Editing a minibinder against the regulatory protein RecX

A tryptophan sits on a helix of our target, the regulatory protein RecX from Chloroflexota, offering its broad ring to a partner. The same site includes a tyrosine, an arginine and a proline in a loop, and a stretch of hydrophobic helix.

Here is the target, which may be a single domain of the protein: MTTSYDPNKTTERAFLEAIKYISYRPRTEHETRTKLLKSNFQSKVVETTITRCYENNLLNDHQFATLWVESRSNSNPKSIFLIKRELMEKGINREISTAATQSISDEQNIIKATHKKSRSIRHLSKDQFNKKLTNHLLRKGFNIHLIQKVTCEAWTNRNNN

And here is our starting binder, 90 residues long: DIASRILSYLRQFWEEKAAEAARAGEDEDDDEAPLYAMSGSGSFNLPERLQKILSPAEVLRVLGPRVIKYLRESGQDAEADEIEAELRAL

A model of the two together, with the target as the first chain:
Amino acid sequence: MTTSYDPNKTTERAFLEAIKYISYRPRTEHETRTKLLKSNFQSKVVETTITRCYENNLLNDHQFATLWVESRSNSNPKSIFLIKRELMEKGINREISTAATQSISDEQNIIKATHKKSRSIRHLSKDQFNKKLTNHLLRKGFNIHLIQKVTCEAWTNRNNN
Amino acid sequence: DIASRILSYLRQFWEEKAAEAARAGEDEDDDEAPLYAMSGSGSFNLPERLQKILSPAEVLRVLGPRVIKYLRESGQDAEADEIEAELRAL
């Protein structure tokens, strides 16, 4: 197509700008594209820069999604629905989000979330414990059926581990 | 060298953010906490990657200002002053 622009200076500036942006924290392709467009680089330069970031292992949306899901299953357990919504908000496409979540389950994640929350509220009365636990699990995106199953035993088991 | 030190401070910044996220816990939906936990993972080792693709002058020019800001916010003014002096000498 066109080869008449001055690509060396402009693409180097865009690449260094992308590096500066990524140096603060891991970014998705979408986030990086958006940042470069807001910095007034032409679309052609932006796409060249995104490709160069991938070639240098500075961007990897599959790896991003995998690591995000690990965090949201272990450190801060959430439902698959919320995890997928968070990934979509970061610009990860549906195919990648589905692949990244296919090895986890809401049944596993709610058990982890219940154990973590129960430890911090074990001192409360039964009514307060059940209320706080239920509200916590609702905020983590779990459905009411599943919440009711785990809260049935949670008070009794609050001192386990 | 100064470039290696800048990359080391960048790693330190990410490690501190990951530790803050782990300690703060859990009822807050912090959109950035998982990202800093990623930086503690061996799978995403940005400073080593940047060392391979940037010259020392580029590390100082591109990453120096960010690291200076981090150092000043953490009370490490002497270290920030050293980097500022090197950046100005460029």

All structures here are predicted, and every effect comes from a model's assessment of the interface, with nothing measured. Each variant edits the best binder so far, which we call the baseline.

We begin with Y to D at position 36, in the binder's second helix, and I to Y at position 53, in its third. Y36 hydrogen-bonds to the target's Y24 and lies against Y24 and R25, while I53 touches the target's F15, N56 and L58. Computed binding goes down sharply. The binder cannot be placed reliably, so we have no new contacts to read. Losing a ring at 36 or crowding at 53 could be responsible.

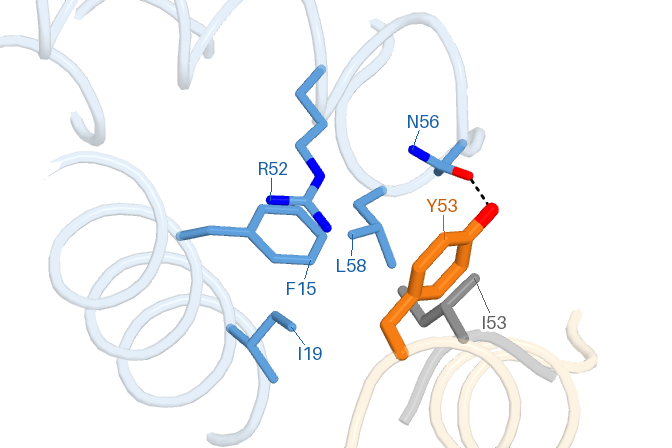
I to Y at position 53 near target F15, N56 and L58, with the old side chain gray, the new one orange and target residues blue. Dashes in these pictures mark polar contacts in a single prediction; some don't hold up in repeat predictions, and the text doesn't count them.

Next come L to Y at position 50, in the third helix, and V to E at position 62, in the fourth. The leucine touches target I19, and the valine L16 and K20. Predicted binding is essentially unchanged. Y50 keeps I19, adds target S23 and L58, and hydrogen-bonds to the S23 backbone. However, E62 retains only L16, and binder L46 leaves target I22, so gains and losses may cancel.

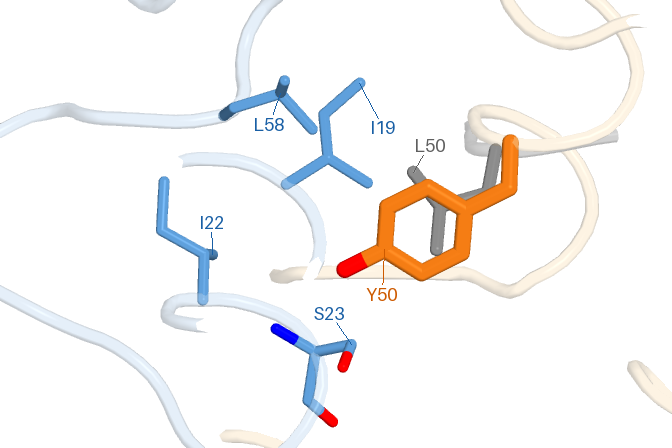
L to Y at position 50, with target I19, I22, S23 and L58.

Now take E to Q at position 32, in the second helix, with L to A at position 50. The glutamate forms a salt bridge with target R25, and the leucine rests on I19. Computed binding hardly moves. Q32 only grazes R25 and A50 has no lasting contact, which suggests that both original interactions are dispensable.

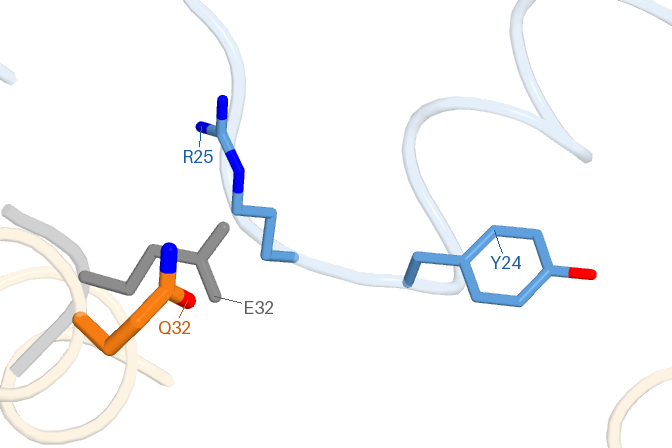
E to Q at position 32, beside target Y24 and R25.

Consider L to P at position 35, in the second helix, and L to R at position 54, in a loop. L35 nestles against target R25, F64 and W68, and L54 against I19. Predicted binding is greatly reduced, and no trustworthy arrangement of the complex emerges. Proline may disturb the helix, and arginine puts charge beside a hydrophobic residue; we cannot separate the two.

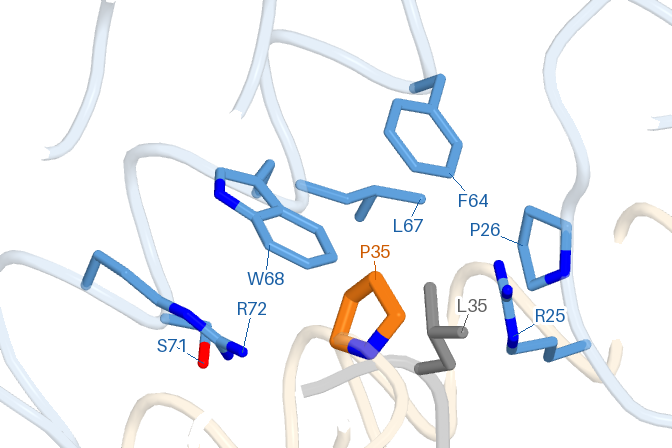
L to P at position 35, among target residues including R25, F64 and W68.

Another variant pairs Y to A at position 36 with I to Q at position 53. Recall that the tyrosine meets target Y24 and R25, and the isoleucine F15, N56 and L58. Computed binding goes down a long way. A36 has no stable partner, while Q53 keeps F15 and N56 and hydrogen-bonds to the latter. Losing the tyrosine is a plausible cause, although both variants that remove it also change position 53.

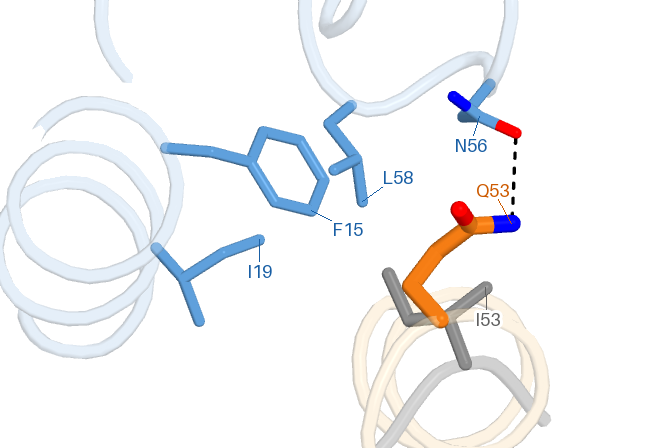
I to Q at position 53, with target F15, I19, N56 and L58.

What about L to M at position 35, with F to P at loop position 44? The leucine contacts target R25, F64 and W68, and the phenylalanine P26. Predicted binding stays about level. Methionine, also hydrophobic, keeps the leucine's partners and seems a fair substitute. P44 loses its hold on the target, at no evident net cost.

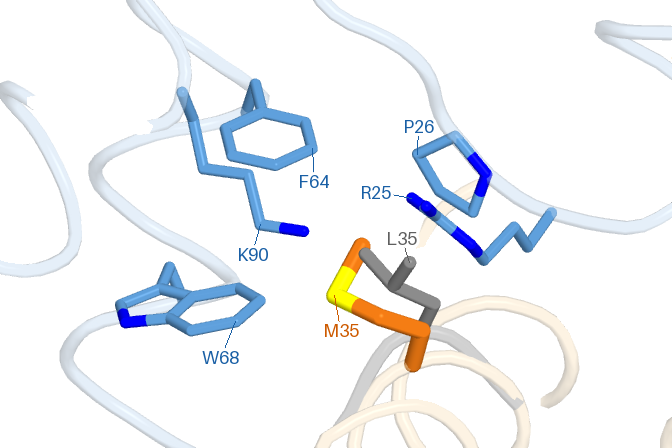
L to M at position 35, near target R25, F64 and W68.

In the third helix we try R to I at position 49 and I to L at position 53. The arginine touches target N57 and hydrogen-bonds to its backbone; the isoleucine meets F15, N56 and L58. There is little change in computed binding. I49 lies against N57 and L58, and L53 against N56 alone, so new packing at 49 may offset what is lost.

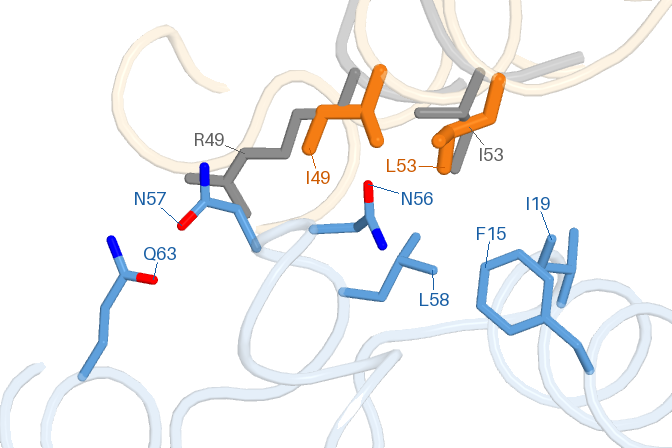
R to I at position 49 and I to L at position 53, with target N56, N57 and L58.

Two loop edits follow, E to K at position 26 and F to V at position 44. The backbone of E26 hydrogen-bonds to target K140, and F44 leans on P26. Predicted binding is much the same. K26 merely brushes target S75 and N76, V44 skims Q63 and L67, and binder D27 loses its salt bridge to target K117. Apparently these loop contacts contribute little.

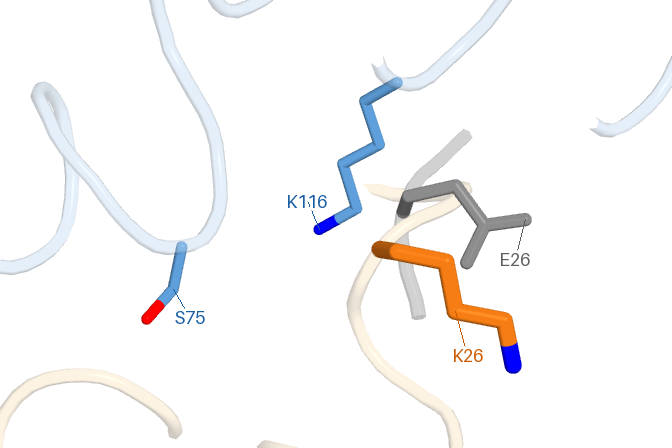
E to K at position 26, with target S75 and K116.

Staying in the loops, we make D to S at position 30 and L to K at position 54. The aspartate just reaches target R72, and the leucine covers I19. Computed binding goes down. S30 still grazes R72, but K54 finds no steady partner, and contacts shift elsewhere, with binder L50 also leaving I19. Both variants with a positive charge at 54 fare worse, hinting that this spot prefers a hydrophobic residue.

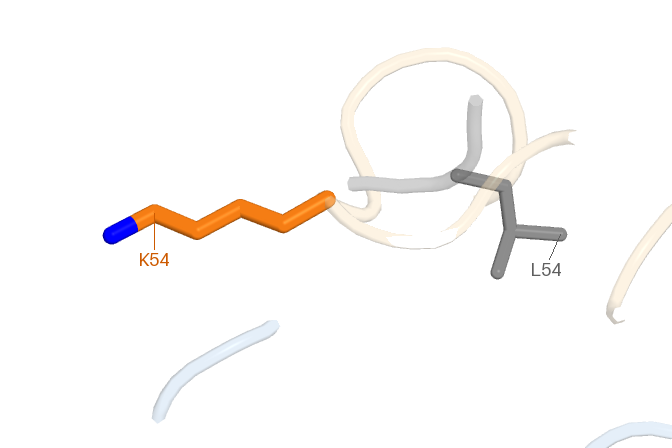
L to K at position 54, with the old binder laid onto the new pose and no target residue near enough to draw.

Back in the second helix, we have P to T at position 34 and L to Y at position 35. Both old residues touch target W68, and the leucine also meets R25 and F64. Predicted binding is improved, and this variant replaces the starting design as the baseline. T34 keeps W68 and hydrogen-bonds to target R72. Y35 keeps the leucine's partners and reaches target K90 with a hydrogen bond. Adding polar bonds while preserving packing probably helps, though neither edit is tested alone.

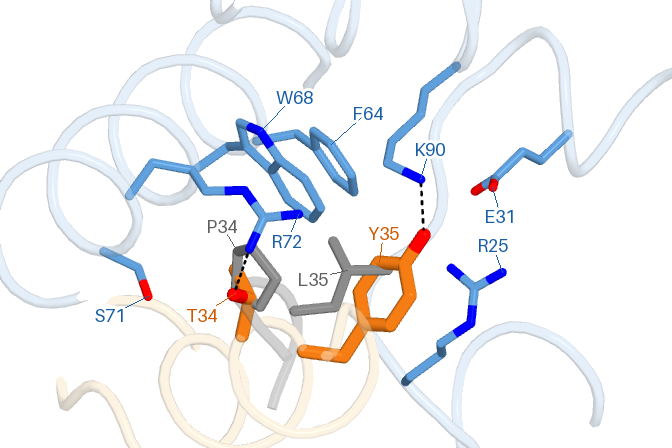
P to T at position 34 and L to Y at position 35, with target R25, F64, W68, R72 and K90.

Further along come S to A at position 39, in the same helix, and G to P at loop position 42. The serine barely reaches target R25 and P26, and the glycine has no regular contact. Computed binding goes up, so both edits join the baseline. A39 now settles against P26, while P42 still lacks a partner. Alanine favors helices and proline may stiffen the loop, so either could contribute.

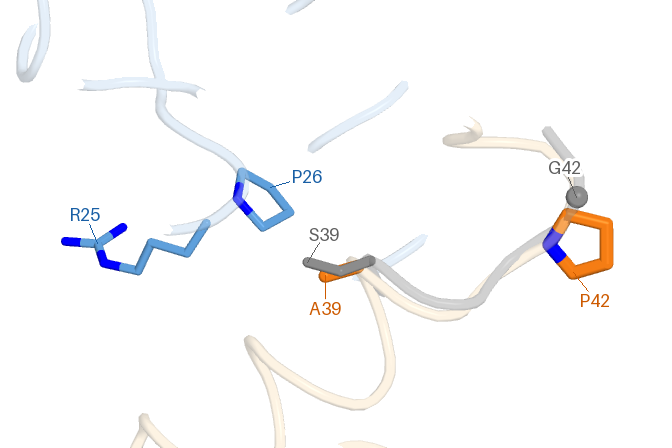
S to A at position 39 and G to P at position 42, with target R25 and P26.

Now we try Y to A at position 35 and I to V at position 53. In this baseline, the tyrosine contacts target R25, F64, W68 and K90, hydrogen-bonding to R25 and K90, and the isoleucine touches N56 and L58. The pair reduces predicted binding. A35 retains only R25, and V53 only N56. Alanine is probably too small to cover the aromatic patch, though the valine may share the blame.

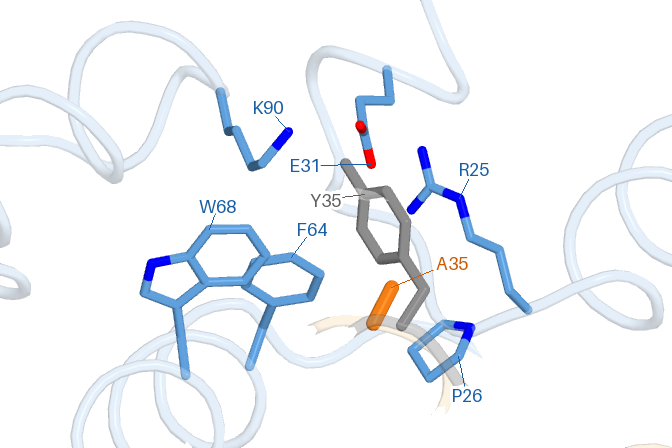
Y to A at position 35, facing target R25, F64, W68 and K90.

The next edits are G to E at loop position 25 and M to F at position 38, in the second helix. The glycine brushes target K116, while the methionine sits among P26, F64, L67 and W68. Here computed binding goes down. E25 makes no lasting contact and F38 keeps the same neighbors, so the contacts offer no clear explanation. Perhaps a rigid ring fits less well; binder R66 also loses its hydrogen bond to the target's S23 backbone.

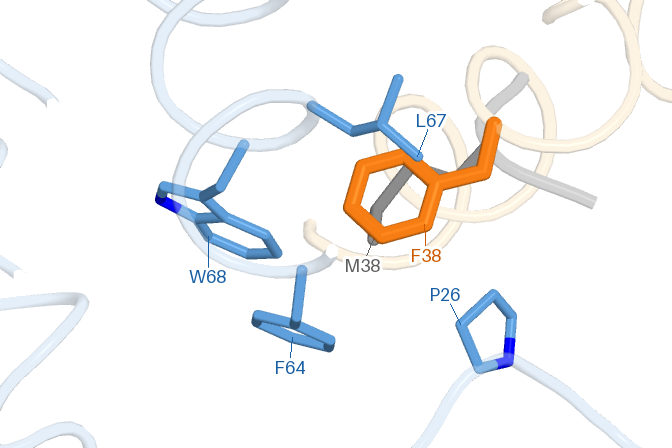
M to F at position 38, among target P26, F64, L67 and W68.

We turn to F to Y at position 44 and R to K at position 49. The phenylalanine rests on target P26; the arginine touches N57 and hydrogen-bonds to its backbone and to Q63. Predicted binding is improved, and both edits are carried forward. Y44 spans target P26 and L67, while K49 keeps the N57 interactions without the Q63 bond. The broader packing at 44 may explain the gain, but lysine could also play a part.

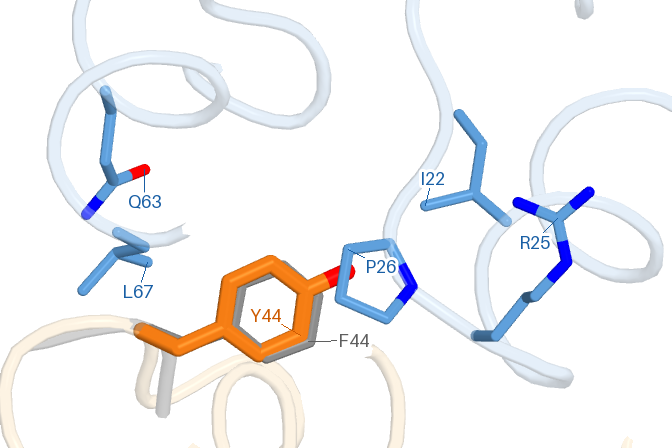
F to Y at position 44, near target P26, Q63 and L67.

Then we have E to S at position 28 and S to T at position 41, both in loops. The glutamate lightly touches target R72, N76 and K140, and the serine grazes L67. Computed binding is practically unchanged, and the baseline stands. The S28 backbone hydrogen-bonds to N76 and T41 presses against L67, but these additions seem to matter little.

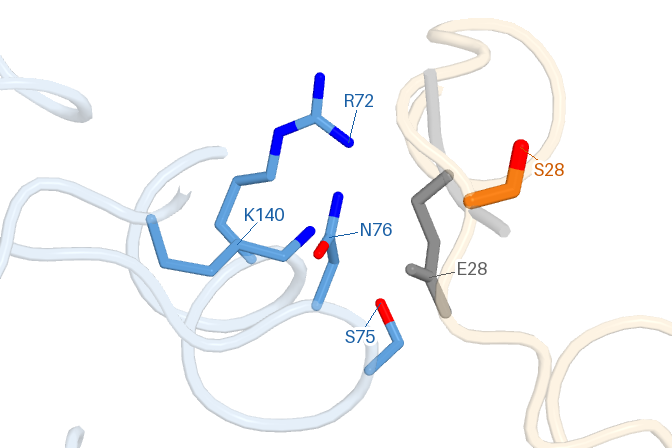
E to S at position 28, with target R72, S75, N76 and K140.

The best design therefore carries T34, Y35, A39, P42, Y44 and K49. Its interface is modelled with confidence, and its predicted binding is greatly improved over the start.

Its sequence is: DIASRILSYLRQFWEEKAAEAARAGEDEDDDEATYYAMAGSPSYNLPEKLQKILSPAEVLRVLGPRVIKYLRESGQDAEADEIEAELRAL

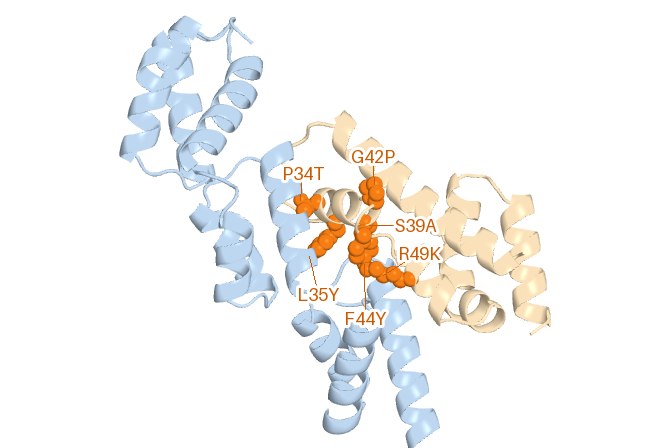
The whole final complex, with the target pale blue, the binder pale orange and side chains that differ from the start as orange spheres.

So what does this target want? The predictions favor a binder helix covering the target's R25, P26, F64, L67 and W68, with hydrogen bonds to nearby R72 and K90. On the binder, that means a large side chain at 35, best among those tried as tyrosine paired with threonine at 34, and a flexible methionine at 38. Alanine at 39 with proline at 42 is favored, as is tyrosine at 44 with lysine at 49. The predictions also support keeping tyrosine at 36, isoleucine or leucine at 53, and leucine at 54 against target I19.

They argue against proline or alanine at 35, phenylalanine at 38, positive charge at 54, and stripping the ring from 36 while making 53 bulkier or polar. Because the edits come in pairs, each preference at a single position remains an inference.